# A minibinder against tRNA splicing endonuclease subunit 15

A phenylalanine projecting from a helix, next to a hydrophobic stretch of β-sheet, was the landmark of this site on Sophophora tRNA splicing endonuclease subunit 15, isoform B. All structures and outcomes were computed rather than measured, with each effect judged by comparing predicted interfaces.

The target sequence: MLELNDFTTVSPDDLTAALGFQIYNDLKNEEESAEFQPNYDPNLKVFYLMKNDDVYIPVLHTKAIDFRIVKSLHKKLKKRNIFLAVVDNTANILYYQMSEGLSENQSTKTAVK

The starting 90-residue minibinder: NSLDDAAGFPGVSAVINLVDKKGKPLSDKKIASHLDLHLIVLKQFQNFKVIAIFVTKDKELQKRIRKELSGLPNVKVRFITPEEFAELNN

Backbone model:
Amino acid sequence: MLELNDFTTVSPDDLTAALGFQIYNDLKNEEESAEFQPNYDPNLKVFYLMKNDDVYIPVLHTKAIDFRIVKSLHKKLKKRNIFLAVVDNTANILYYQMSEGLSENQSTKTAVK
Amino acid sequence: NSLDDAAGFPGVSAVINLVDKKGKPLSDKKIASHLDLHLIVLKQFQNFKVIAIFVTKDKELQKRIRKELSGLPNVKVRFITPEEFAELNN
Repeated sequence: MLELNDFTTVSPDDLTAALGFQIYNDLKNEEESAEFQPNYDPNLKVFYLMKNDDVYIPVLHTKAIDFRIVKSLHKKLKKRNIFLAVVDNTANILYYQMSEGLSENQSTKTAVK
Repeated sequence: NSLDDAAGFPGVSAVINLVDKKGKPLSDKKIASHLDLHLIVLKQFQNFKVIAIFVTKDKELQKRIRKELSGLPNVKVRFITPEEFAELNN
């Protein structure tokens, strides 16, 4: 079971640690047996929370994110699902998954079996 | 991702889809109830061209989403069914 300090020791700043901890609490309530690890990549300057093989990048709902950094992290972490976990000021969390198998040109009319 | 540049939306930086915390489709009710927050979030991506995929077959919800997000030139909205999502992601 992780505590806030497990995030503050890894994170580049207190806000990011708080967002990571909030997302941890949301995710652990869903799956108690999941293994969680807060991480920081100093080269990409991105904090992320691992839940088993899935990766969650905390983002405040008012802040821009550089999708080039997200793609670089995704490439580095191979075979992992990447989620953006967007937190608002009322503790709502939206999850966006980076999509690899979906294409704008993939018509829904041609994908059905 | 090696996703194709969308027809009429070249230079796409990301293809993202709204999901629950387990990576599964949200119910239509949950999509609708959070739509204002989605608009706020997607505005923060304005420096990047984004394809935002919503998993729903409800035609009235699709129409509402297109209308509410039409003011975001950096975002192209797409829809797939929950069945199509399952085939692509499982």

That phenylalanine, target F67, was surrounded by binder A14, F45, F48 and V50. The binder's first helix lay across the neighboring sheet, while its V15, N17 and V19 made backbone hydrogen bonds with target S99, Q97 and Y95. Each candidate was made from the baseline, the best design up to that point, and compared with it.

## The periphery

K76E, a charge reversal in the binder's third strand, left predicted binding about the same. The lysine had only grazed target E104, and the glutamate found no lasting partner, so charge seemed to matter little here. The baseline kept K76.

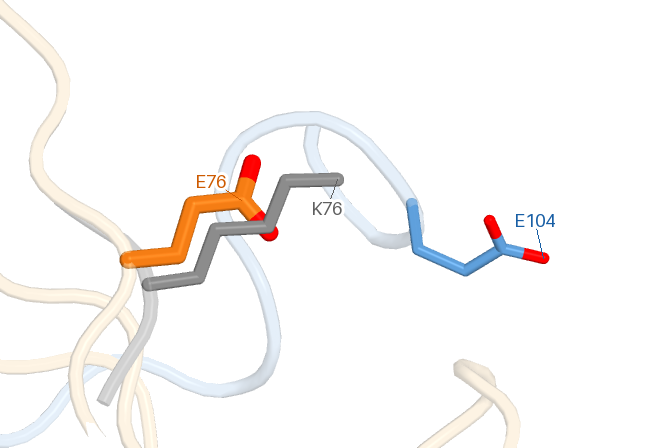
Binder K76E near target E104, with the old side chain in gray, the new one in orange and the target in blue. These views use one predicted model apiece and draw its polar contacts as dashes; the text follows the consensus of the predictions, so the two can differ.

D5L, in the binder's N-terminal loop, came out level in the prediction. Neither aspartate nor leucine held on to the target. The binder shifted, with its L18 replacing its H38 against target L94, but this brought no net benefit and the mutation was dropped.

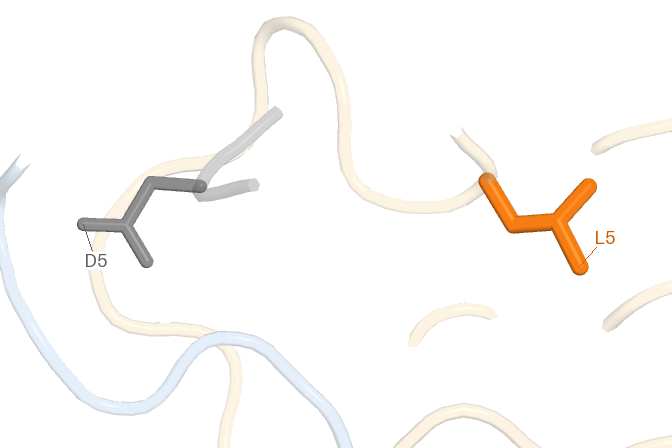
Binder D5L, with the old binder overlaid on the new pose and no target residue close enough to draw.

L3R, in the same loop, was computed to be neutral. The leucine had brushed target E100 and L102, whereas the arginine made no consistent contact, despite its potential to pair with an acid. The pose moved, and the starting design remained the baseline.

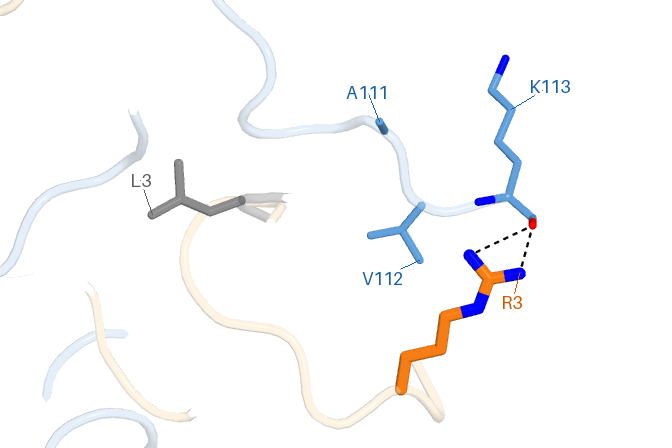
Binder L3R with target A111, V112 and K113, the old binder overlaid on the new pose.

E87Q, in the binder's third helix, performed on a par with the baseline in silico. A glancing contact with target K113 disappeared, as did the packing of binder I53 against target L102. Neither appeared to contribute much, and E87 stayed.

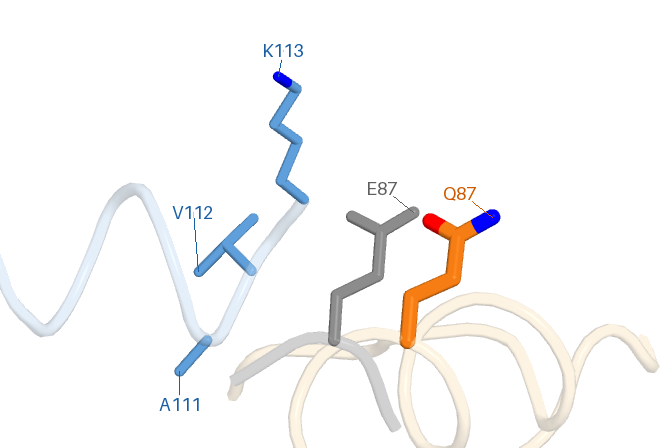
Binder E87Q with target A111, V112 and K113.

## The acidic helix and the binder's scaffold

With K22H, in the loop after the binder's first strand, predicted binding was stronger. The lysine had formed a salt bridge with E30 on a target helix. The histidine still rested against that glutamate but made a hydrogen bond to it, and the pose shifted. Both side chains can partner a carboxylate, so the contacts alone did not explain the gain. H22 entered the baseline.

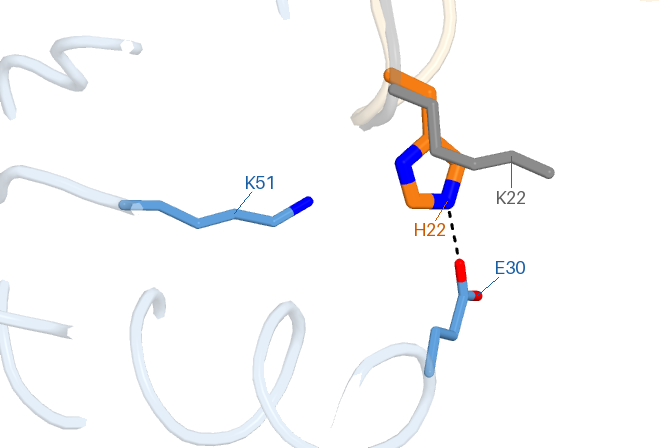
Binder K22H beside target E30 and K51.

V75I, in the binder's third strand, came out ahead in the prediction. Neither residue engaged the target steadily, although binder F48 gained a contact with target R68. The extra carbon may have adjusted the binder's internal packing and thereby its binding face. I75 was carried forward alongside H22.

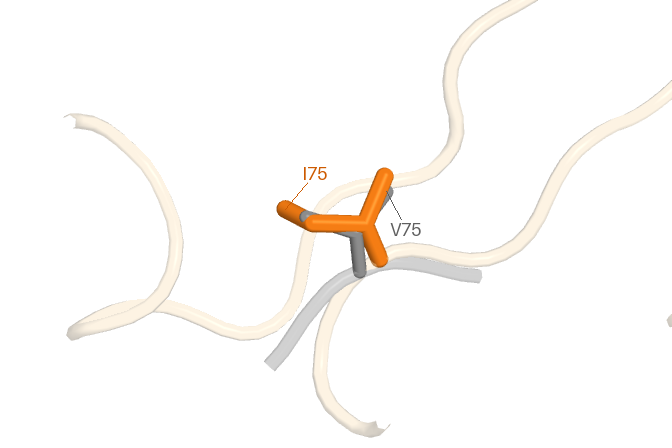
Binder V75I, with no target residue near enough to be shown.

## The hydrophobic center

I16L, in the binder's first strand, made no appreciable difference to predicted binding. The isoleucine had sat against target Y96 and M98, and the leucine kept both while also reaching F67 and L84. Binder V19, meanwhile, lost its contact with target Q97. Touching more of the hydrophobic surface was evidently no advantage in itself, and I16 was retained.

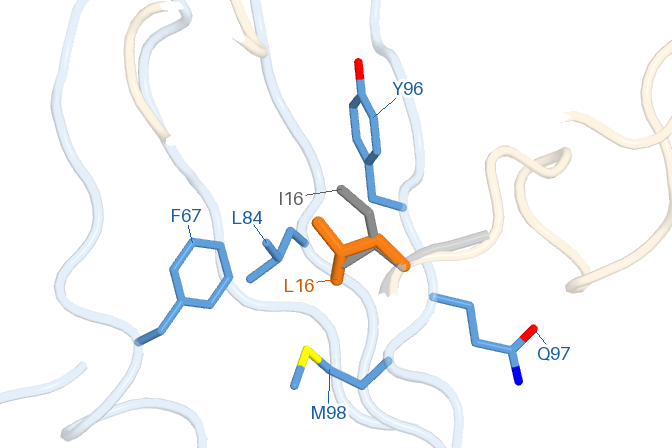
Binder I16L among target F67, L84, Y96, Q97 and M98.

F45R, in the binder's first helix, underperformed in silico by a wide margin. The phenylalanine had nestled among target I65, F67 and L84, and the arginine kept only F67. Binder V41 also lost touch with target H61. The likely cost was twofold: a well-packed ring was gone, and a charged group that prefers water had been brought to a nonpolar patch. The baseline kept F45.

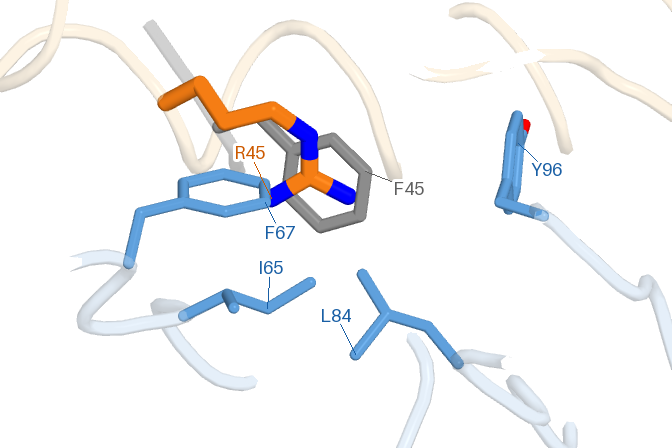
Binder F45R with target I65, F67, L84 and Y96.

L18I, in the binder's first strand, was computed to be favorable. Both isomers leaned on target Y96, and no change in contacts accounted for the result. Isoleucine branches at its β-carbon and generally suits strands, so it may have steadied the segment that paired with the target's sheet. I18 joined H22 and I75 in the baseline.

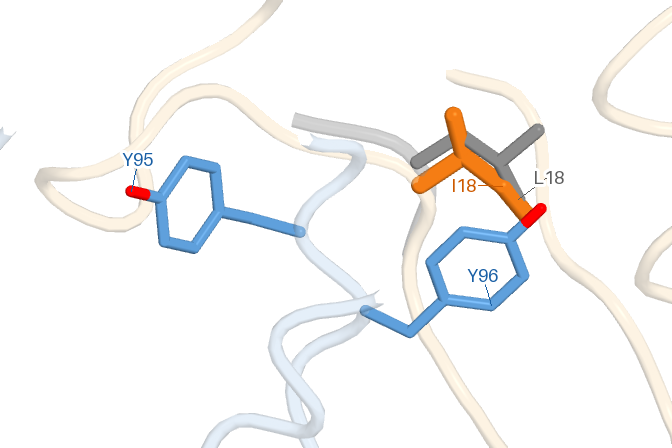
Binder L18I next to target Y95 and Y96.

Predicted binding was weaker with F48L, in the loop following the binder's first helix. The phenylalanine had spanned target D66, F67 and R68, whereas the leucine reached only F67. New contacts from binder V15 and I16, to target G101 and F67 respectively, did not make up the difference. The breadth of the ring probably mattered as well as its hydrophobicity, and F48 stayed.

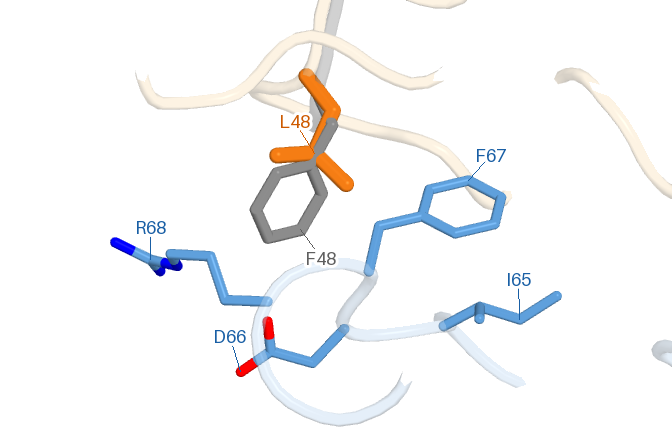
Binder F48L with target I65, D66, F67 and R68.

## The flanking loops

V19L, just beyond the binder's first strand, tied with the baseline in the prediction. The backbone hydrogen bond to target Y95 survived, while the side chain traded target F83 for Q97. In the shifted pose, binder N17 gained a hydrogen bond to target Q97, and binder I53 met target L102. With the main-chain pairing intact, either aliphatic residue seemed adequate. The mutation was not adopted.

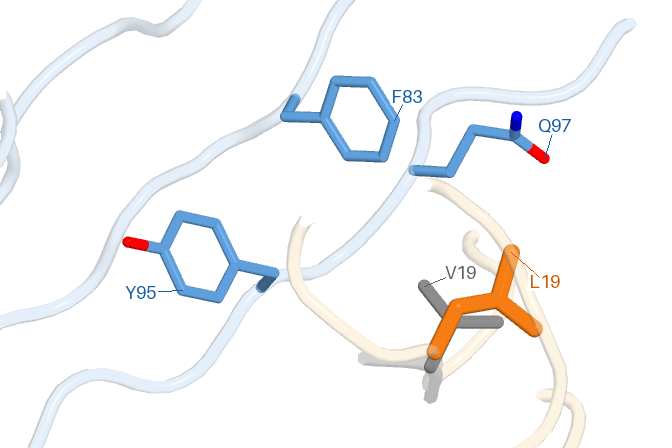
Binder V19L with target F83, Y95 and Q97.

D5W had essentially no effect in silico. Unlike the aspartate, the large indole reached from the binder's N-terminal loop to target A111. That contact, with a small residue near the very end of the target chain, apparently added little, and the baseline was unchanged.

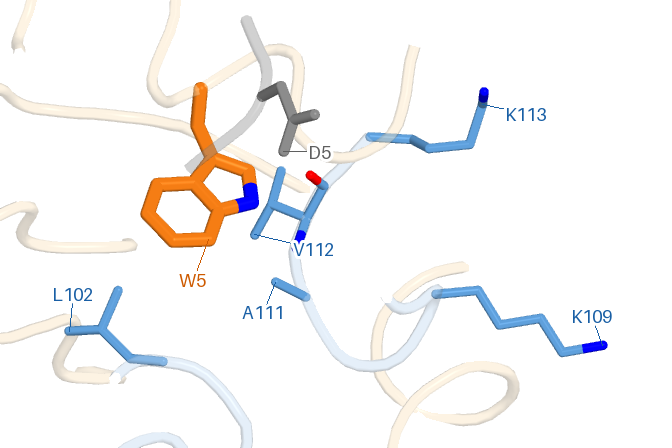
Binder D5W with target L102, K109, A111, V112 and K113.

G23S, in the loop after the binder's first strand, came out behind in the prediction. The glycine had only skimmed target F83 and Q97, and the serine settled against F83. The pose changed, bringing binder H22 against target L27 and K51, but binder K21 lost its hydrogen bonds to target D26 and Y56, and binder F48 parted from target R68. Glycine may have allowed a loop shape or a close approach that serine could not, and it was kept.

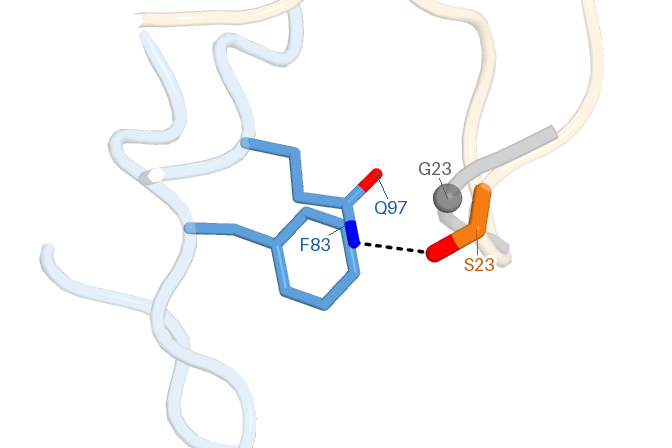
Binder G23S beside target F83 and Q97.

H22K, which restored the binder's original lysine, left predicted binding roughly where it was. The salt bridge to target E30 returned in place of the histidine's hydrogen bond. Histidine's earlier advantage therefore did not reappear in a binder carrying I18 and I75, suggesting that it depended on context or was not robust. H22 remained in the baseline.

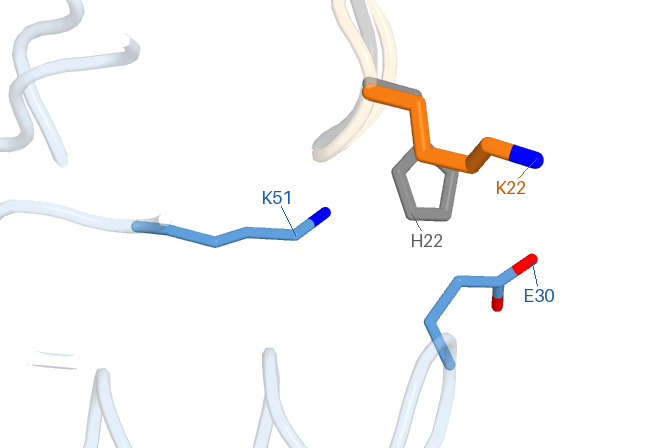
Binder H22K with target E30 and K51.

## The sheet face and the binder's N-terminus

H38T, in the binder's first helix, was computed to be unfavorable. The histidine had lain against target L94 and hydrogen-bonded to target Y96, while the threonine scarcely reached either. Binder V19 and F48 also lost their respective contacts with target F83 and R68. Threonine can make hydrogen bonds too, but it was probably too short to bridge helix and sheet. H38 was retained.

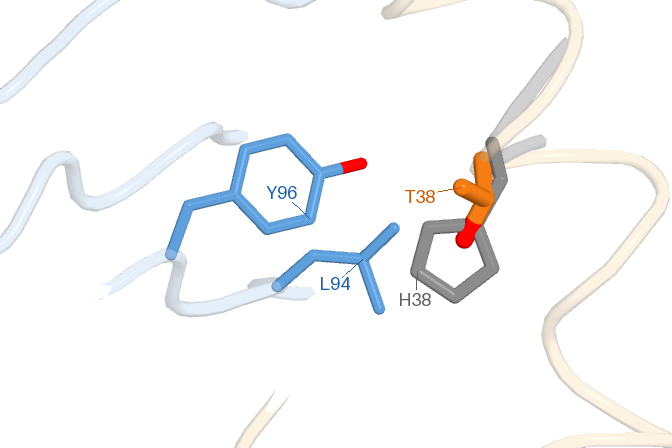
Binder H38T with target L94 and Y96.

D5A came out neither ahead nor behind in the prediction, and was not kept. Like the aspartate, the alanine had no persistent contact with the target. Together with the leucine and tryptophan candidates, it suggested that this binder position was largely indifferent to side-chain size and to losing its charge.

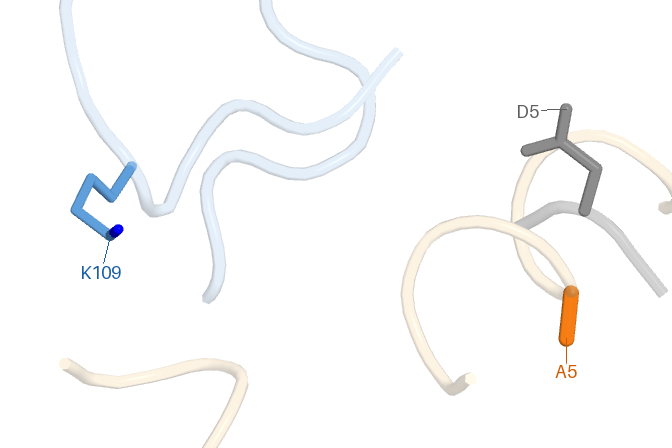
Binder D5A with target K109.

## The interface as a whole

The best design carried L18I + K22H + V75I, and its predicted binding was far stronger than that of the starting design. Its interface was modelled with confidence.

Its sequence: NSLDDAAGFPGVSAVINIVDKHGKPLSDKKIASHLDLHLIVLKQFQNFKVIAIFVTKDKELQKRIRKELSGLPNIKVRFITPEEFAELNN

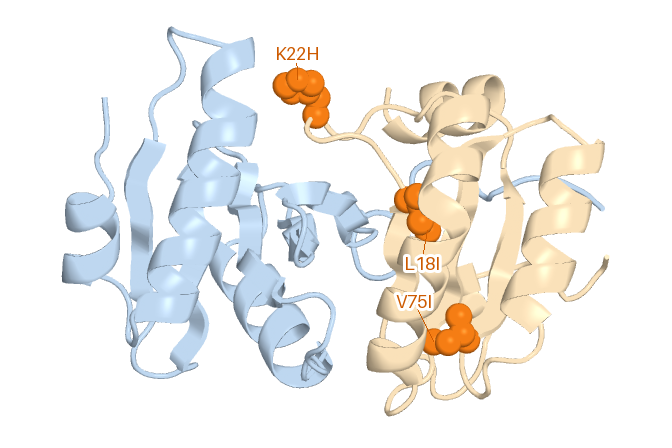
The whole final complex, with the target in pale blue, the binder in pale orange and the side chains that differ from the start as orange spheres.

The predictions favored a binder that extended the target's sheet through backbone hydrogen bonds to target Y95, Q97 and S99, with aliphatic side chains along the paired segment. Isoleucine was preferred to leucine at binder position 18, while positions 16 and 19 tolerated leucine without benefit. Away from the contact surface, isoleucine was preferred to valine at binder position 75.

Around target F67, the predictions favored aromatic rings: binder F45 to cover target I65 and L84 as well, and binder F48 to span target D66 to R68. Binder position 38 was best served by histidine, with the reach to meet target L94 and hydrogen-bond to Y96. Opposite the target's acidic D26 and E30, the favored binder loop held K21, histidine or lysine at 22, and glycine at 23.

The binder changes to avoid, by these predictions, were above all a charged residue such as arginine at 45, and also a smaller side chain at 38 or 48 or an added one at 23. The mutations tried at peripheral positions 3, 5, 76 and 87 offered no computed gain.